Scientist: How can a small helical binder suit a surface where greasy leucine and proline side chains lie among charged groups that are costly to take out of water? The target is an EVE domain-containing protein from Acinetobacter.

Target sequence: MQQHWLAYHQAHSEENPFPYAALEQSIVYSKEEFRLNAGDIIWMIQGEKISNKETRYTLVDCFTVHAKATPPAIVSDDFLYAYKGKKSLLTLPLELDKSNEDWQLIHQKFLTKRPGLKKVTTIEATALKNISGITKF

Starting minibinder, 81 residues: QSLEELLERAFRARTPEAFRELYDYIRRHAPAVRDEEDARVVRQVLGELERYLADPNAVSPTVLRRSSAIALERISEAEAQ

Predicted structure:
């Protein structure tokens, strides 16, 4: 069964355990090993603080996991795991509008800001599909 | 100079000059992209860069960096033909 996972990165904070994808490929770095399988889906959302009270959220990537990899040395010493795909399913990054009901459903999941990838429920995966327009995985 | 270095320089320096250089490169090489869907993506990225050059607060740096990388990849693929 194909699982969907959500990765969150805060662009202005180096304390985020999930650096965003490298320029040339779909990849997520992790301090912990997760039980992802080839064929699982990773959704990557980045937050950027605009002010002390406002964060801009962007869906920056969505990809099918192809392989585990070893993070390059340029990534922080603490990131021992990487999960990469071949090609992004997302044509261009999408800014997430806080008035969007599907985004509101997902947003609560990020308020914990716990490290690691988070499994998403079927309802949450449907919300992400509605937001992105991605229908084939 | 590699396309990755061009992108990295723009987003490290974050000067109008560095972003103008990135913009000018993408604009000059955009005609190499013949696939209509890819061409539309490149044009959209040029629009994002224009808005950013006019007002750095109008576009998220996160969005702009990823969008620019995608545009450069499409150009690189097209020129390799």
């Amino acid at each position: 069964m194909q699982q969907h996972w959500l990765a969150y990165h805060q662009a202005h904070s180096e304390e985020n355990p999930f650096p965003y994808a490298a320029l040339e490929q779909s990849i997520v770095y992790s301090k912990e090993e997760f039980r992802l399988n080839a064929g699982d889906i990773i959704w990557m959302i980045q937050g950027e603080k605009i002010s002390n009270k406002e964060t801009r959220y962007t869906l920056v990537d969505c990809f099918t996991v192809h392989a585990k990899a070893t993070p390059p040395a340029i990534v922080s010493d603490d990131f021992l795991y990487a999960y990469k795909g071949k090609k992004s399913l997302l044509t261009l990054p999408l800014e997430l509008d806080k008035s969007n009901e599907d985004w509101q459903l997902i947003h609560q999941k990020f308020l914990t800001k716990r490290p690691g990838l988070k499994k998403v429920t079927t309802i949450e995966a449907t919300a992400l599909k509605n937001i992105s327009g991605i229908t084939k995985f | 100079q590699s396309l990755e270095e061009l992108l990295e320089r723009a987003f490290r320096a974050r000067t109008p000059e560095a972003f103008r250089e990135l913009y000018d490169y993408i604009r000059r090489h955009a005609p190499a992209v013949r696939d209509e869907e890819d061409a539309r993506v490149v044009r959209q990225v040029l629009g994002e860069l224009e808005r950013y050059l006019a007002d750095p607060n109008a576009v998220s740096p996160t969005v702009l960096r990823r969008s620019s990388a995608i545009a450069l990849e499409r150009i690189s693929e097209a020129e390799a033909q």

Colleague: It has to cover the nonpolar patches while giving buried polar groups a partner. Every structure and outcome here is a computed prediction, and none is an assay measurement.

Scientist: Binder R66, in helix 4, forms a salt bridge with target D61 and rests against target P93. What does R66→A do?

Colleague: It is expected to hurt, and no reliable pose emerges. Alanine probably lacks the charge and reach those contacts need.

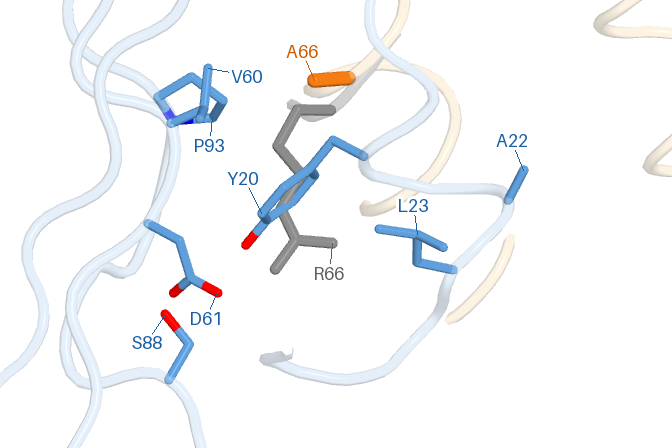
R66→A near target D61 and P93, with the old side chain gray, the new one orange and target residues blue. In every panel, a dashed line is a polar contact in that particular model; a bond that most other predictions lack is treated as absent in the text.

Scientist: Its neighbor R65 lies against target Y20 and L23. What about R65→E?

Colleague: The modelled interaction gets weaker, with no dependable placement. An added carboxylate may be unwelcome on this rather acidic surface.

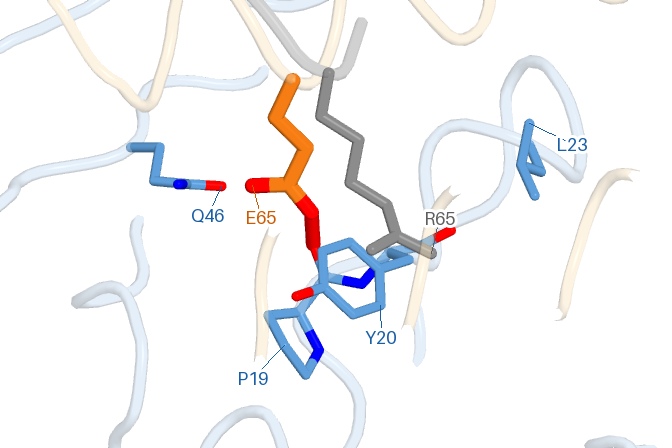
R65→E beside target Y20, L23 and Q46.

Scientist: And V41→Y/T62→S? Binder V41, in helix 3, touches target L92, and T62, in helix 4, meets target Q46.

Colleague: The pair is predicted to be harmful and leaves the pose uncertain. Tyrosine could crowd the site, or threonine's methyl could be missed.

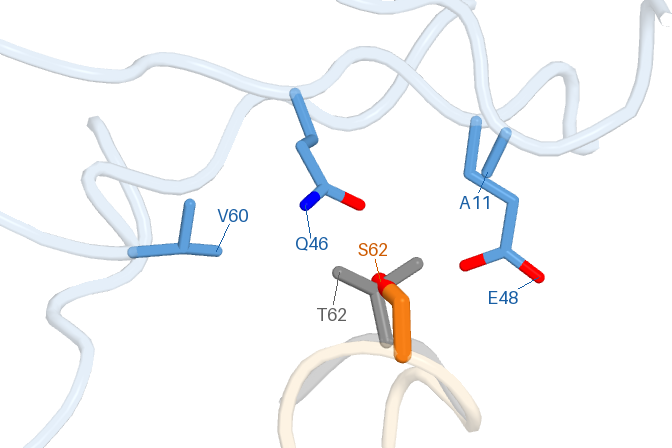
T62→S laid onto the earlier pose, near target Q46 and E48.

Scientist: V45→L/R66→L enlarges a helix 3 residue that grazes target L92 and replaces the partner of target D61.

Colleague: That is expected to hurt, and the binder finds no convincing position. Both variants lacking R66 suffer, suggesting its polar tip matters, although V45→L may contribute here.

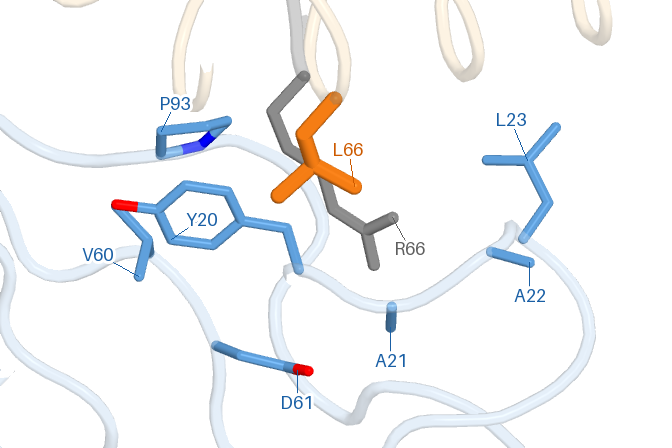
R66→L near target V60, D61 and P93.

Scientist: What about E8→R/E73→Y, in helices 1 and 4? Neither glutamate has a steady target contact.

Colleague: The modelled interaction gets much stronger, making this the running best. Binder Y73 lies against target L23 and E24 and hydrogen-bonds to E24, while R8 has no regular partner. The pose shifts: binder T62 gains hydrogen bonds to target E48 and binder V45 meets target L92, while binder S60 loses its bond to E48 and V63 leaves target T58. Tyrosine looks like the main contributor, but this pair cannot establish that.

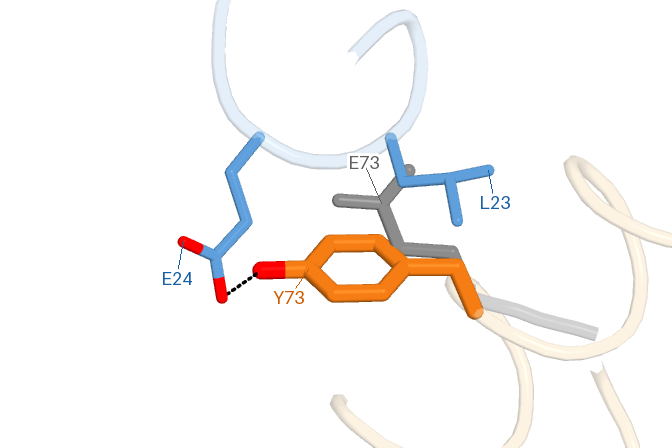
E73→Y beside target L23 and E24, with the old binder laid onto the new pose.

Scientist: On that design, take R14→E/V59→R/A69→G. In the binder's loops, R14 pairs with target E14, and V59 brushes target R56 and E95. Binder A69, in helix 4, grazes target L23.

Colleague: It is predicted to be very harmful, with no trustworthy pose. Repulsion from target E14 or R56 is plausible, as is glycine loosening the helix.

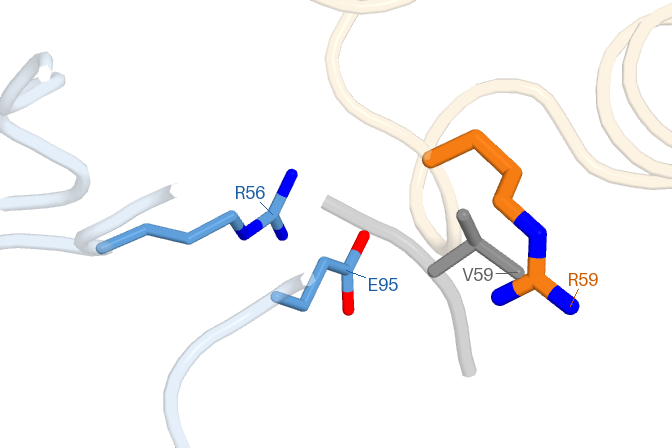
V59→R near target R56 and E95.

Scientist: Binder loop residue N57 makes a backbone hydrogen bond to target R56. Does N57→T matter?

Colleague: It is predicted to be harmless, with no gain, and is not kept. The bond persists, presumably because it doesn't depend on the side chain.

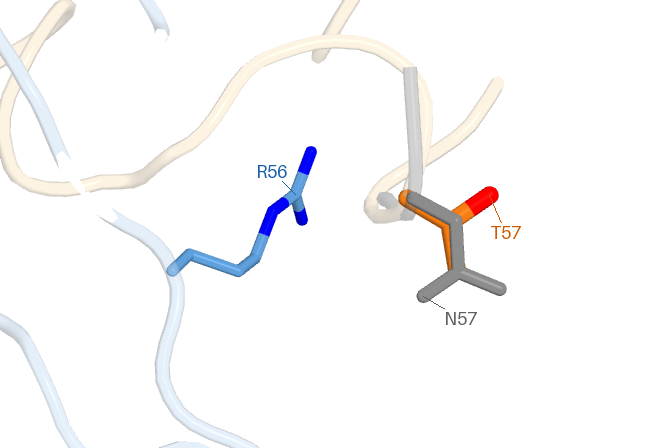
N57→T beside target R56.

Scientist: What happens with Y73→E, replacing the ring that touches target L23 and E24?

Colleague: The modelled interaction gets far weaker. The pose moves, and glutamate only skims L23. Since binder R8 remains, this isolates tyrosine's value: it likely covers the leucine and donates a hydrogen bond where glutamate would face a like charge.

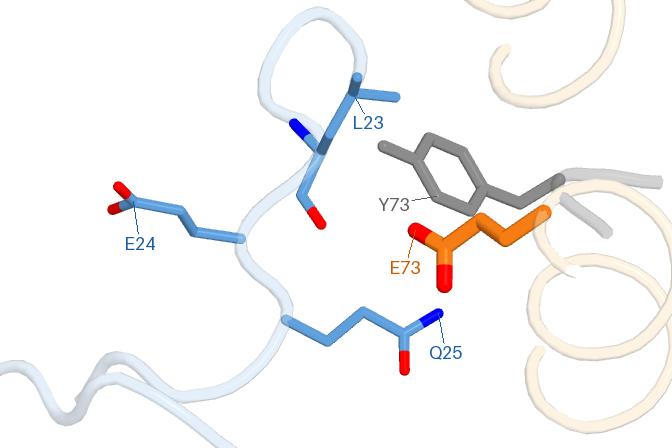
Y73→E near target L23, E24 and Q25.

Scientist: Consider R14→K/D24→E/P61→K. Binder R14 pairs with target E14, D24 in helix 2 has no steady partner, and P61 in helix 4 rests on target E48.

Colleague: Predicted binding is about unchanged, so the running best stays. Binder K14 keeps the salt bridge, suggesting either positive residue serves, while K61 only brushes E48.

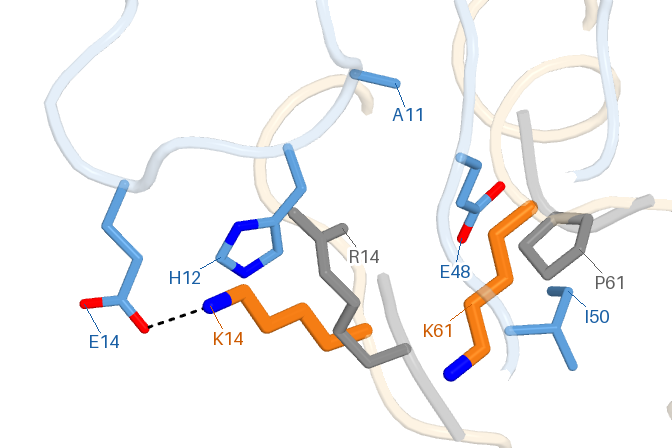
R14→K and P61→K with target E14 and E48.

Scientist: And Y52→K/S67→R/Y73→K? Binder Y52, in helix 3, has no lasting target contact, S67 in helix 4 grazes target L92 and P93, and Y73 engages target L23 and E24.

Colleague: That is expected to hurt badly, and no clear pose forms. Losing Y73 is a likely cause, though a bulky R67 or a disturbed fold could add to it.

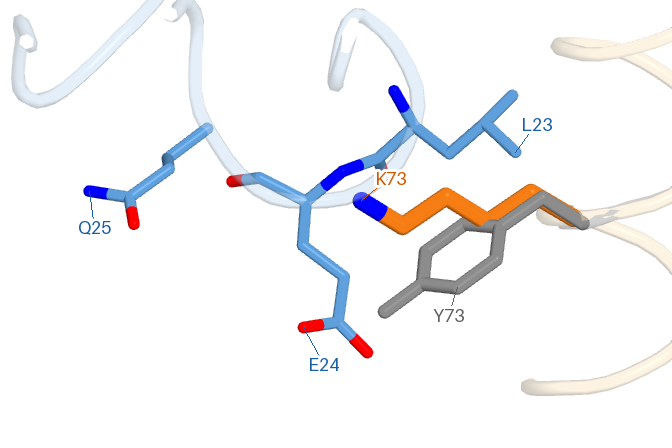
Y73→K laid onto the earlier pose, near target L23, E24 and Q25.

Scientist: V41→I adds a carbon where the binder meets target T91 and L92. What follows?

Colleague: The modelled interaction holds level, and valine stays. Isoleucine touches the same pair, apparently adding little, while binder Y73 loses its contact with target L23.

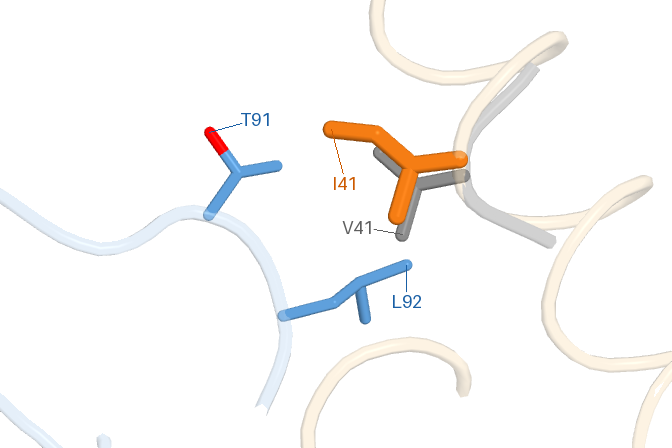
V41→I beside target T91 and L92.

Scientist: How about R14→M/S60→N/T62→I? Binder R14 pairs with target E14, loop residue S60 leans on target R56, and T62 touches target Q46 and T58 while hydrogen-bonding to E48.

Colleague: The modelled interaction gets much weaker, without a credible pose. Isoleucine lacks threonine's hydroxyl and methionine cannot form a salt bridge, but any of the edits could be responsible.

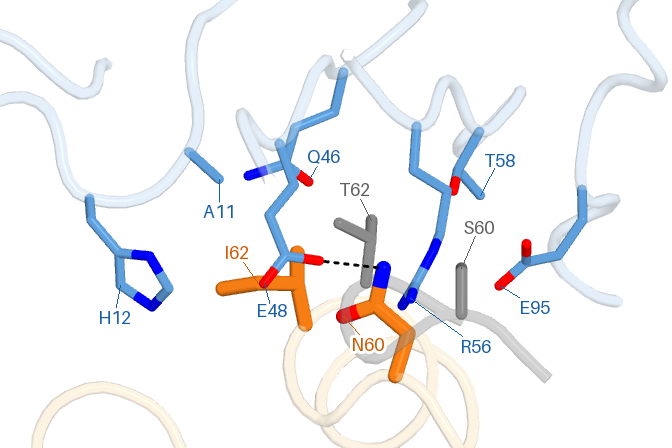
T62→I and S60→N near target Q46, E48, R56 and T58.

Scientist: F11→W/Y73→M changes a helix 1 ring that grazes target E14, plus the tyrosine on target L23 and E24.

Colleague: Together they are predicted to be harmless but no better, so neither is kept. Binder M73 still covers L23, W11 reaches target F18, and binder L7 meets target Y20. Those helix 1 contacts may offset the lost hydrogen bond.

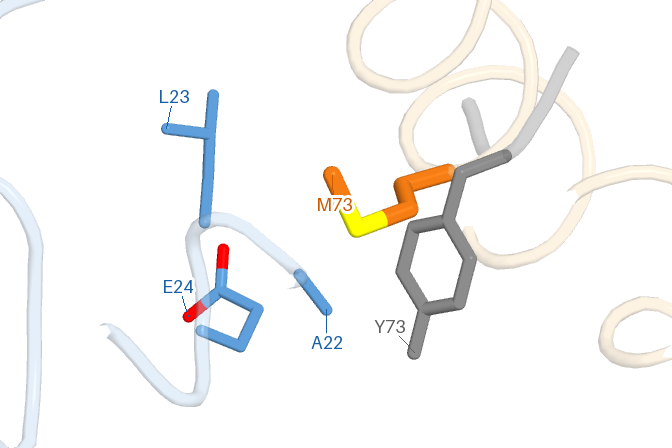
Y73→M near target A22, L23 and E24.

Scientist: And F11→Y alone, at that same lightly engaged position?

Colleague: It is expected to help and becomes the running best. Binder Y11 and R8 now lie against target Y20, and binder Y73 gains a hydrogen bond to the backbone of target E24. Contact between the aromatic rings may seat helix 1 better, though the added hydroxyl has no evident partner.

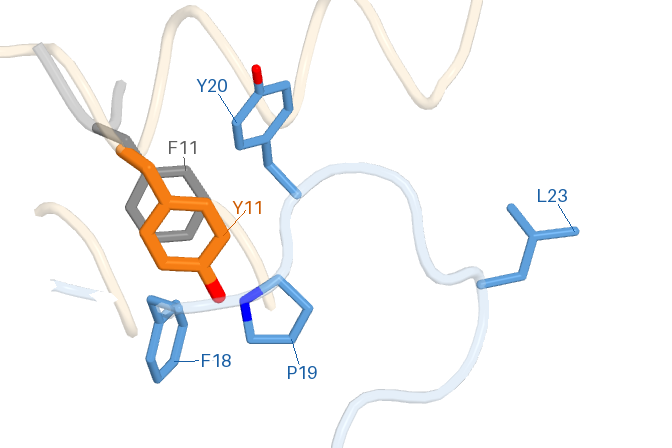
F11→Y near target F18, Y20 and L23.

Scientist: What of D24→E/E48→L/L53→F, in helices 2 and 3? The binder's own E48 skims target L92, and the others have no steady target contact.

Colleague: The set is predicted to be helpful and is carried forward. None of the new side chains steadily touches the target, and binder R8 and V45 lose their contacts with target Y20 and L92, respectively. The contacts don't explain this gain.

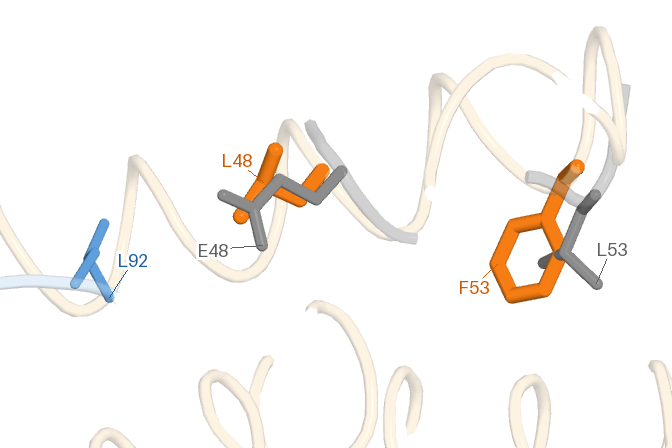
Binder edits E48→L and L53→F with target L92.

Scientist: Take V41→L/Y73→I. Binder V41 touches target T91 and L92. Y73 now lies along target L23, E24 and Q25, hydrogen-bonding to the backbone of A22 and E24.

Colleague: The modelled interaction gets weaker. Binder L41 keeps valine's contacts, but I73 merely brushes Q25. Short, branched isoleucine probably cannot reach across this loop as tyrosine or methionine does, although the edits aren't separated.

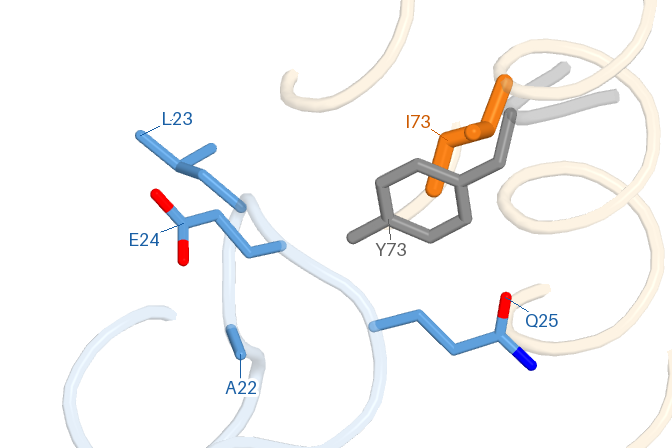
Y73→I near target A22, L23, E24 and Q25.

Scientist: Which design comes out best overall?

Colleague: The one carrying E8→R/F11→Y/D24→E/E48→L/L53→F/E73→Y. Its modelled interaction is far stronger than the starting design's, and its interface is confidently predicted.

Final sequence: QSLEELLRRAYRARTPEAFRELYEYIRRHAPAVRDEEDARVVRQVLGLLERYFADPNAVSPTVLRRSSAIALYRISEAEAQ

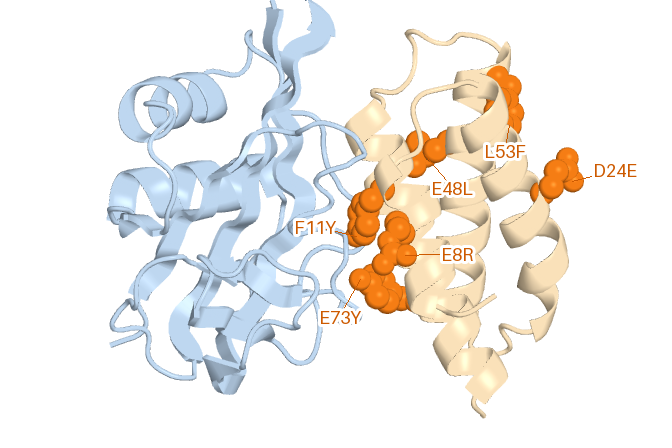
The final complex, with the target pale blue, the binder pale orange and side chains that differ from the start as orange spheres.

Scientist: So what does this target want from a binder?

Colleague: The predictions favor an interface carried by helix 4. Arginine at binder position 66 pairs with target D61 and hydrogen-bonds to the backbone of target Q25 and V60. Tyrosine at 73 both covers and hydrogen-bonds to the target's A22 to Q25 loop. Binder R65 and T62 give target E48 a salt bridge and hydrogen bonds, though the evidence for threonine comes from combined edits.

Around that core, they favor tyrosine at binder position 11 against target Y20, aliphatic side chains at 41 and 70 over target L92, and probably a positive charge at 14. They argue against glutamate at 65 or 73 and alanine at 66. With less certainty, they also disfavor leucine at 66, lysine or isoleucine at 73, and serine or isoleucine at 62.